# Side-chain replacements in a minibinder for FliJ

The target was the bacterial flagellar protein FliJ.

Target sequence: MFFKETRREIHKALIRDREENVRFNEMIIESYQKMEKLYRSYPGRAEREKADEYRKMVSQWKSNLASARGRLAQAKREYDEMYRDKQSLPLIQSGIFEET

Starting binder: MSVKEEVEELLKKLSPENREQFESLFELALEVLDSKEMKPKEKIKFVDSFIRNLIRFVKRTGDDEDIPVVKEMLDIIMDKLDEII

Folding the sequences together gives this model.
Amino acid sequence: MFFKETRREIHKALIRDREENVRFNEMIIESYQKMEKLYRSYPGRAEREKADEYRKMVSQWKSNLASARGRLAQAKREYDEMYRDKQSLPLIQSGIFEET
Amino acid sequence: MSVKEEVEELLKKLSPENREQFESLFELALEVLDSKEMKPKEKIKFVDSFIRNLIRFVKRTGDDEDIPVVKEMLDIIMDKLDEII
Repeated sequence: MFFKETRREIHKALIRDREENVRFNEMIIESYQKMEKLYRSYPGRAEREKADEYRKMVSQWKSNLASARGRLAQAKREYDEMYRDKQSLPLIQSGIFEET
Repeated sequence: MSVKEEVEELLKKLSPENREQFESLFELALEVLDSKEMKPKEKIKFVDSFIRNLIRFVKRTGDDEDIPVVKEMLDIIMDKLDEII
């Protein structure tokens, strides 16, 4: 049997899911940055080329991070609107299928 | 067969739209594991977060067919971590 508090917990779980996705993107960026720094510390053309590849990946993933942060902000706005208006919104906001 | 070759064969089984994303992610994971400058604790933390979030990432794409392939690739990463530490 669902309770009103259980519905609120489901919506909080969505926010936590978006937060974890942001954290994943941040971890990937940090890892590429560490690998870039490591390869750039060695002498050699092959190592510099590898470092440049990792710098390129950092740029690419920063775009992904911006998108992930946008989805998190949207989930937080929807949560605030739902519980600020004191309306019980249905789970039709499960537009999870339309996430990219 | 090398770990890199095993991962490359599994990448071919992924849907084309996910293949490029997973290729670079798994290449990063192998580079982290092969790094002599990263400490074992850092590698463990990376792999733990990588596994938890990659499965969730694949589920968000809606390509359920990719989930078993990604799990097999993650098993390879876990086996390599165990070998290193």

Every structure and outcome below was predicted by computer, and none was measured in an assay.

## Binder helix 2 and its neighbors

The first variant combined E31M in binder helix 2 with S49N in helix 3. The starting design, which served as the reference, had no reliable pose, so the old residues had no assignable contacts. The calculation disfavored the pair. Its placement was also uncertain, leaving no structural explanation.

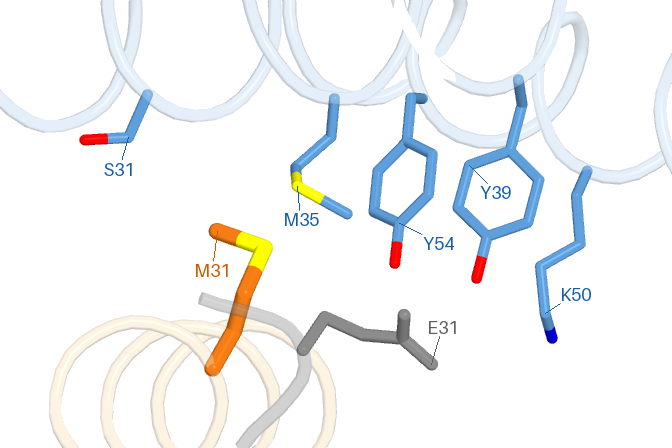
Binder E31M near target M35, Y39, K50 and Y54, with the old side chain gray, the new one orange and target residues blue. Throughout, dashed lines are the polar contacts of just the one model drawn; only those that persist from model to model count as bonds in the text.

L28F in helix 2 was paired with E37V in the following loop, again with no known contacts to lose. This variant was disfavored. The added hydrophobic surface brought no dependable pose.

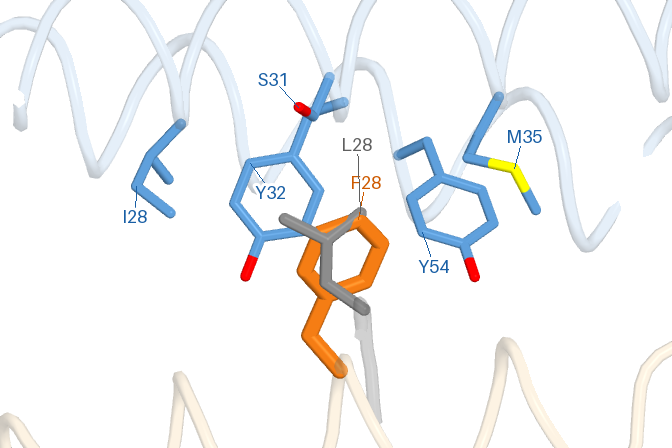
Binder L28F beside target I28, S31, Y32 and M35.

L28A and E31D shortened two helix 2 side chains whose partners were unknown. The calculation went against them, and the binder remained too uncertainly placed to say why.

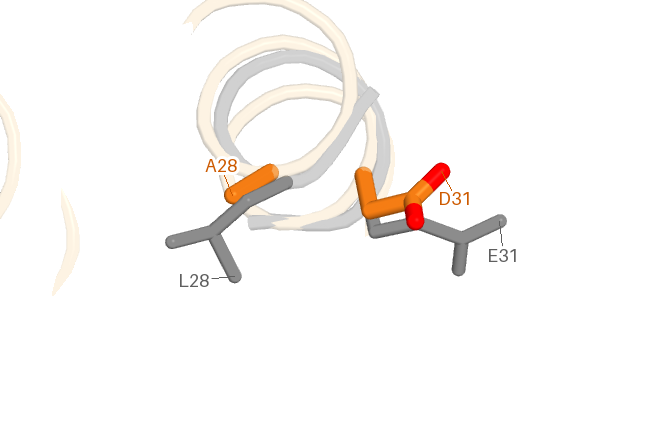
Binder L28A and E31D, with the old binder overlaid on the new pose and no target residue near enough to draw.

E31D was then combined with R56K in helix 3, still on the unplaced starting design. This variant was strongly favored and became the reference. Binder D31 packed against target Y39 and Y54, hydrogen-bonded to both, and formed a salt bridge with target K50. Binder K56 lay against target E20 and paired with its charge. A short carboxylate suits tyrosine hydroxyls and a nearby lysine, so the two replacements may have anchored opposite ends of the interface, although their contributions were not separated.

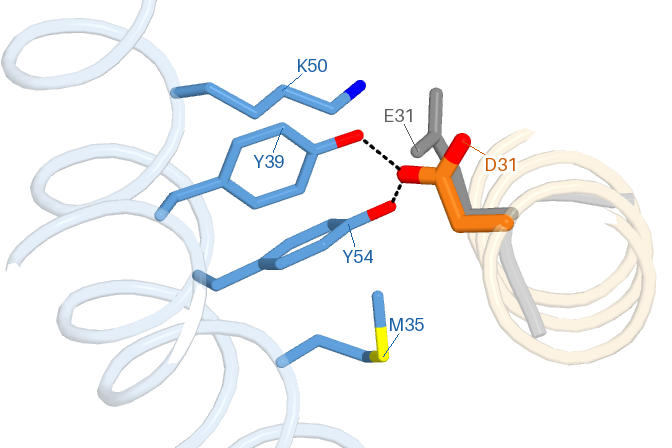
Binder E31D with target M35, Y39, K50 and Y54.

## The hydrophobic middle of the interface

L28A came with F46Y. In the reference, binder L28 sat against target S31, Y32, M35 and Y54, while F46, in helix 3, rested on target M27 and S31. The pair was disfavored. The binder adopted another pose, in which neither new residue kept a stable contact. Lost leucine packing could also explain why D31 had not sufficed alongside A28 earlier, though here the added tyrosine hydroxyl may have contributed.

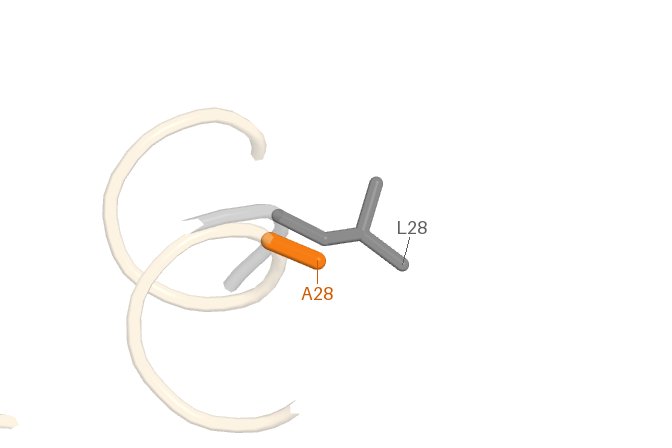
Binder L28A, with the old binder superposed on the new pose and no target residue within drawing range.

E37F and F46V changed a binder loop residue lying on target L38 and the ring lying on target M27 and S31. The calculation strongly disfavored this combination, and no reliable pose remained. Valine may have been too short to stand in for the ring, or phenylalanine may have suited the loop poorly.

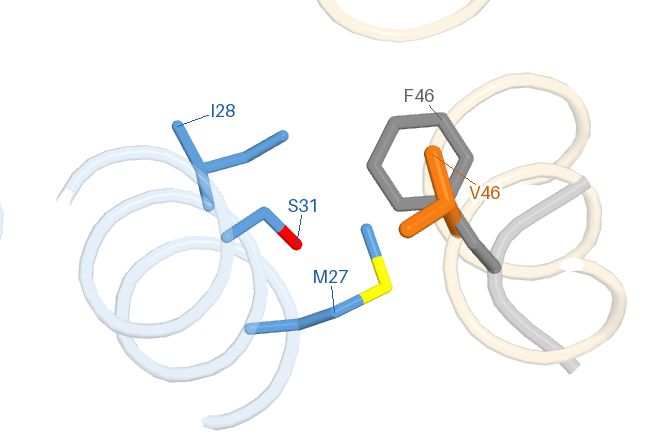
Binder F46V, overlaid on the reference pose beside target M27, I28 and S31.

F46M replaced that same ring, while N53V removed a helix 3 amide that packed on target F24. This pair was heavily disfavored, and the binder could no longer be placed with confidence. Flexible methionine may not reproduce a ring's flat packing surface, and valine is both less helix-friendly than many residues and unable to hydrogen-bond through its side chain.

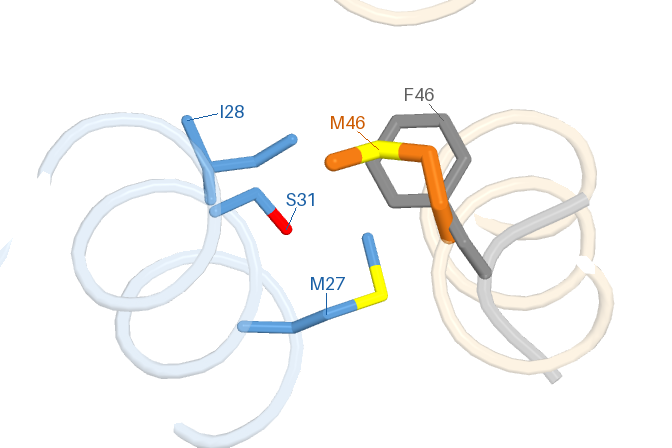
Binder F46M near target M27, I28 and S31, superposed on the reference pose.

L28F and D31E enlarged the leucine against target S31, Y32, M35 and Y54, and the aspartate engaging target Y39, Y54 and K50. The calculation came down firmly against them, with no trustworthy pose. Glutamate retains the charge but reaches farther, so geometry may matter here. Crowding by F28 was an equally possible cause.

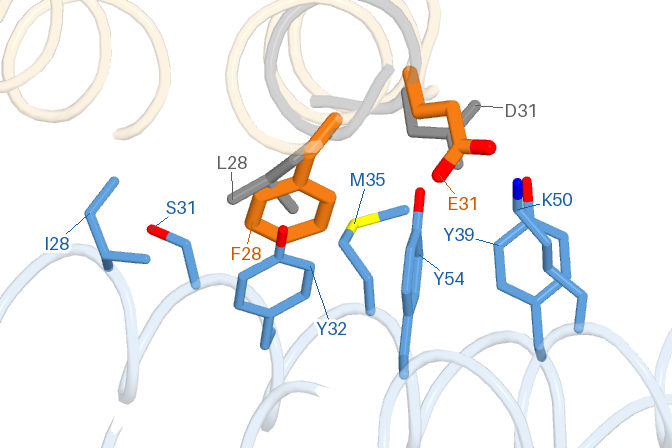
Binder L28F and D31E on the reference pose, with target I28, Y32, M35, Y39, K50 and Y54.

## Helix 3 and the surrounding contacts

S49L and N53Q lay one turn apart in helix 3, where the serine touched target M27 and the asparagine target F24. The calculation strongly favored this variant, which became the reference and retained D31 and K56. Binder L49 spread across target E20, R23, F24 and M27. Q53 kept the F24 contact, packed on target N21 and hydrogen-bonded to target E20 and N21. Leucine probably filled space that serine left open, while the longer amide reached polar partners. The gain belonged to the pair.

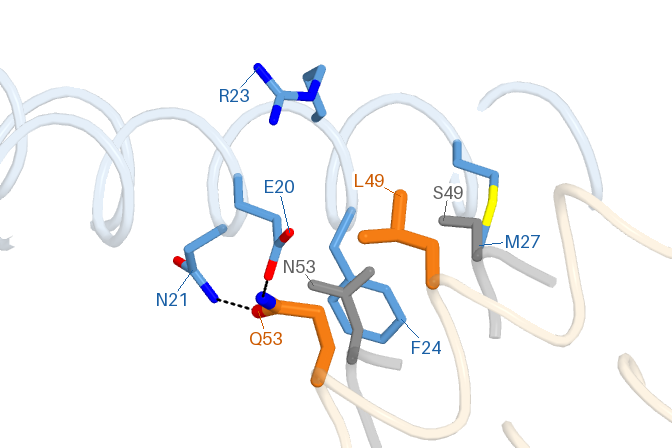
Binder S49L and N53Q with target E20, N21, R23, F24 and M27.

L28I, D31N and E37S came next. Binder L28 now packed on target I28, S31, Y32 and M35. D31 touched target M35 and Y39 and hydrogen-bonded to Y39 and Y54, while E37 only grazed target L38. The trio was strongly disfavored and yielded no credible pose. Conservative as two replacements looked, isoleucine branches closer to the backbone and asparagine lacks the charge, and either could have upset the fit.

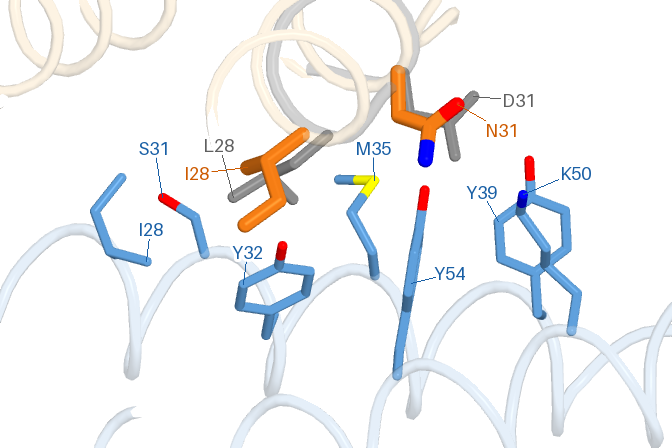
Binder L28I and D31N superposed on the reference pose, near target I28, Y32, M35, Y39 and Y54.

V32S altered a helix 2 residue that brushed target S31 and M35, and L49W altered the leucine covering target E20, R23, F24 and M27. Together they were disfavored by a wide margin, and the placement became uncertain. Tryptophan may have been too bulky, although losing the valine could also have mattered.

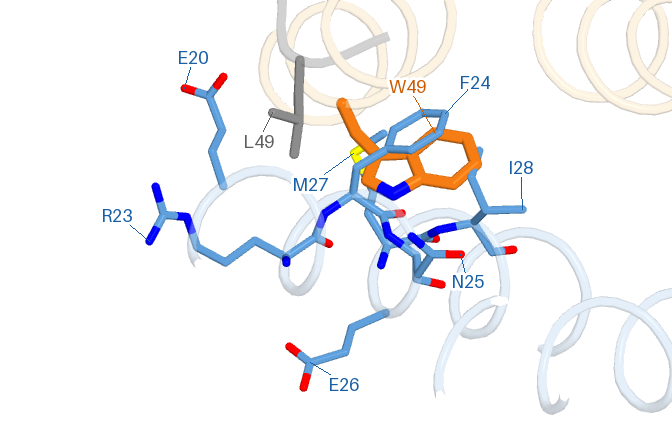
Binder L49W laid onto the reference pose by target E20, R23, F24 and M27.

L25F was combined with S35F. Binder L25, in helix 2, packed on target I28 and W61, whereas loop residue S35 made only slight contact with target M35. The calculation strongly disfavored the two rings and gave no dependable pose. One or both may have needed more room than was available.

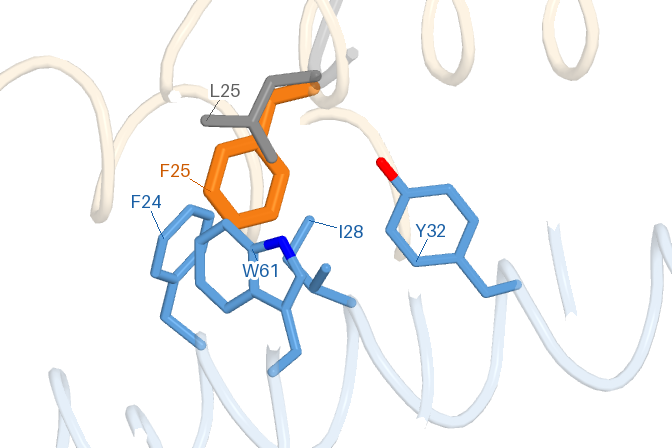
Binder L25F on the reference pose, beside target F24, I28, Y32 and W61.

S35I accompanied L49W, changing the light contact with target M35 and the leucine on target E20, R23, F24 and M27. This variant was also sharply disfavored and lacked a reliable pose. Two such results with different companions made W49 the likely culprit, though it was never tested alone.

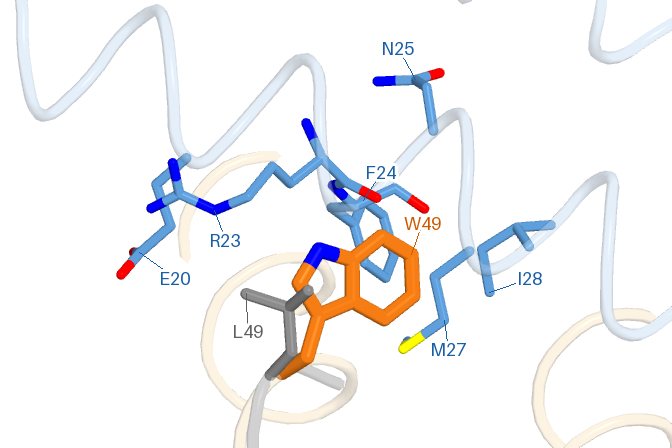
Binder L49W near target E20, R23, F24 and M27, with the variant overlaid on the reference pose.

## Polar contacts and supporting positions

E27Y and Q53M replaced two polar binder residues. E27, in helix 2, formed a salt bridge with target K50, albeit near the like-charged target E53. Q53 hydrogen-bonded to target E20 and N21 and packed on N21 and F24. The pair was strongly disfavored. Y27 found no lasting partner, and M53 kept only F24. Greater hydrophobicity apparently did not make up for the lost polar interactions.

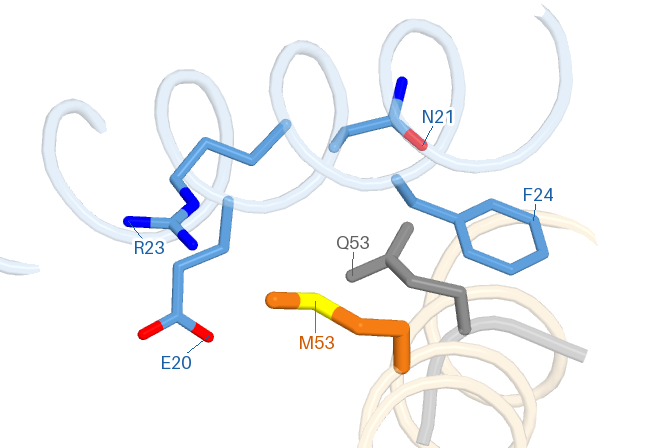
Binder Q53M with target E20, N21, R23 and F24.

E6K, Q21K and I77L were spread over helices 1, 2 and 4. Only binder Q21 had touched the target, lightly, at W61 and N64. The calculation disfavored this set heavily. None of the new residues made a persistent contact, and so small a loss at the interface did not explain so large a change.

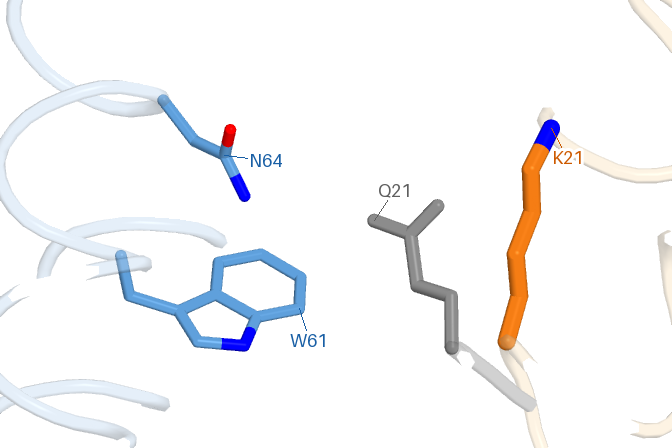
Binder Q21K beside target W61 and N64.

F46V and L54R changed helix 3 residues that packed on target M27 and I28, and on target F24, respectively. This variant was strongly disfavored. Both positions lost contact and the pose shifted. Binder V32, M38 and E42 gained packing on target M35, L38 and K34, respectively, but binder S24 left target M57, L25 left target W61, and E27 lost its bridge to target K50. Shrinking one hydrophobic residue and charging another probably unseated the central patch.

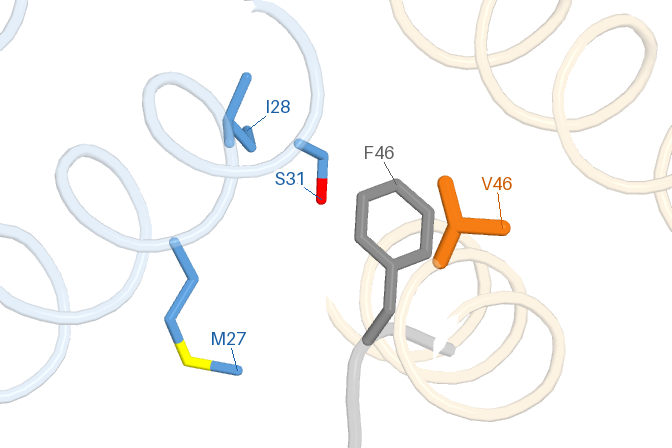
Binder F46V with target M27, I28 and S31.

E27R, L49M and R60K were tried together. Binder E27 paired with target K50 near E53, L49 covered target E20, R23, F24 and M27, and R60, in helix 3, lay near the like charges of target R18 and R71. The calculation was strongly against the combination. R27 bridged to target E53 instead, M49 held only F24 and M27, and K60 remained near R71. Binder Q53 also lost its hydrogen bond to target E20. The new charge pair seemingly could not offset these losses.

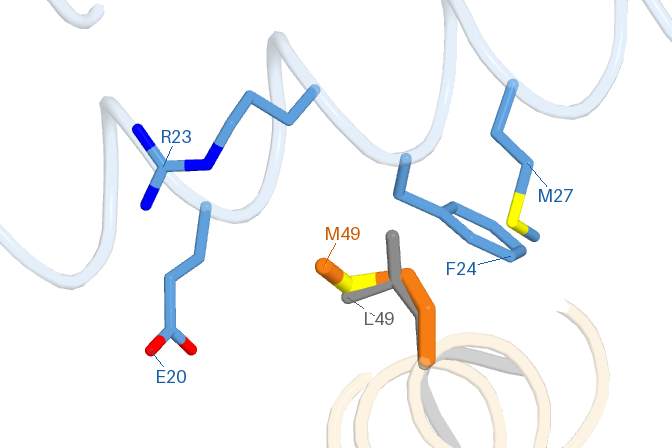
Binder L49M among target E20, R23, F24 and M27.

## The loop between helices 2 and 3

S35A and M38V changed two binder loop residues that skimmed target M35, and K45D changed a helix 3 residue that skimmed target M27. The variant was strongly disfavored. It took a different pose, with D45 hydrogen-bonded to target Y39 and both loop residues out of steady contact. The new carboxylate may have competed with binder D31 for that tyrosine.

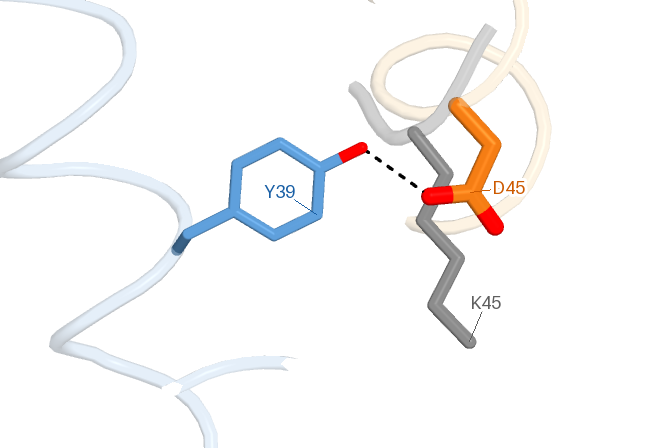
Binder K45D and target Y39, with the old binder overlaid on the new pose.

S35A and M38V, at those same light contacts with target M35, were then joined by L74G, at a helix 4 position with no steady target contact. This variant was favored by the calculation and became the reference. Binder A35 packed on target M35, V38 grazed target K34 and M35, and G74 stayed out of contact, while binder S24 lost its packing on target M57. Alanine may have suited the methionine better than serine did, but the contacts did not explain any role for glycine. The comparison also suggested that K45D had been the previous variant's problem, although position 74 differed too.

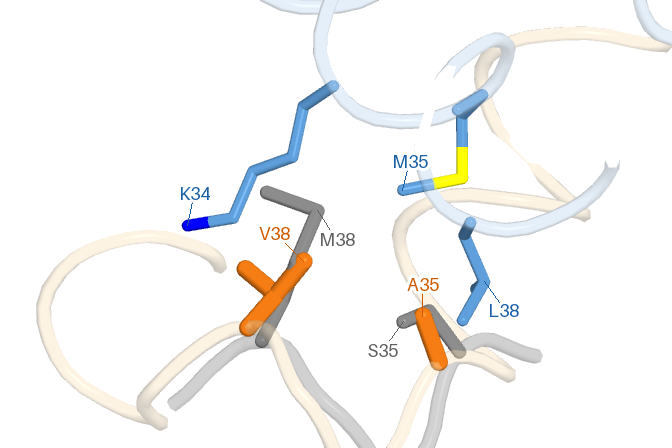
Binder S35A and M38V beside target K34, M35 and L38.

## The interface as a whole

That last variant was the best overall, carrying E31D, S35A, M38V, S49L, N53Q, R56K and L74G. The calculation favored it far above the start and modelled its interface with confidence.

Final binder: MSVKEEVEELLKKLSPENREQFESLFELALDVLDAKEVKPKEKIKFVDLFIRQLIKFVKRTGDDEDIPVVKEMGDIIMDKLDEII

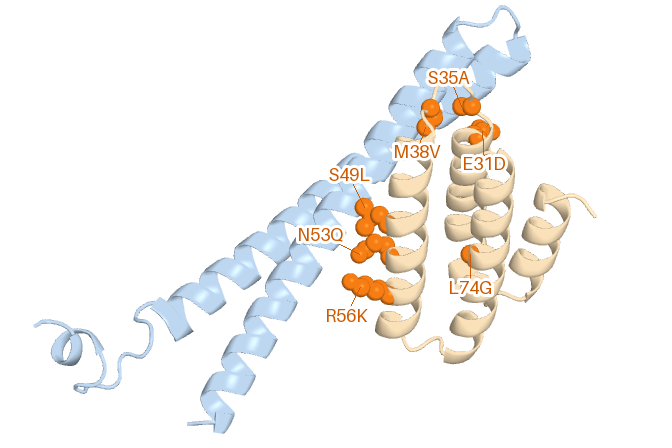
The whole final complex, with the target pale blue, the binder pale orange and side chains that differ from the start as orange spheres.

The predictions favored a hydrophobic center flanked by polar anchors. In the center, binder L25 covered target I28 and W61, L28 covered target I28, S31 and Y32, and F46 and F50 rested on target M27 and I28, respectively. Position 49 suited a leucine reaching across target F24, M27 and their neighbors.

At one end, the calculation favored aspartate at binder 31 for target Y39 and Y54, with E27 facing target K50. Nearby, small A35 packed on target M35, E37 lay on target L38, and E42 paired with target K34. At the other end, it favored glutamine at binder 53 for target E20 and N21, supported by R52 pairing with target E20 and K56 with both D17 and E20.

Because replacements always came in groups, the cautions are inferences. The predictions argued against tryptophan at binder 49, resizing L28, replacing F46, altering the length or charge of D31, trading E27 and Q53 for uncharged, more hydrophobic residues, and placing an acid at 45.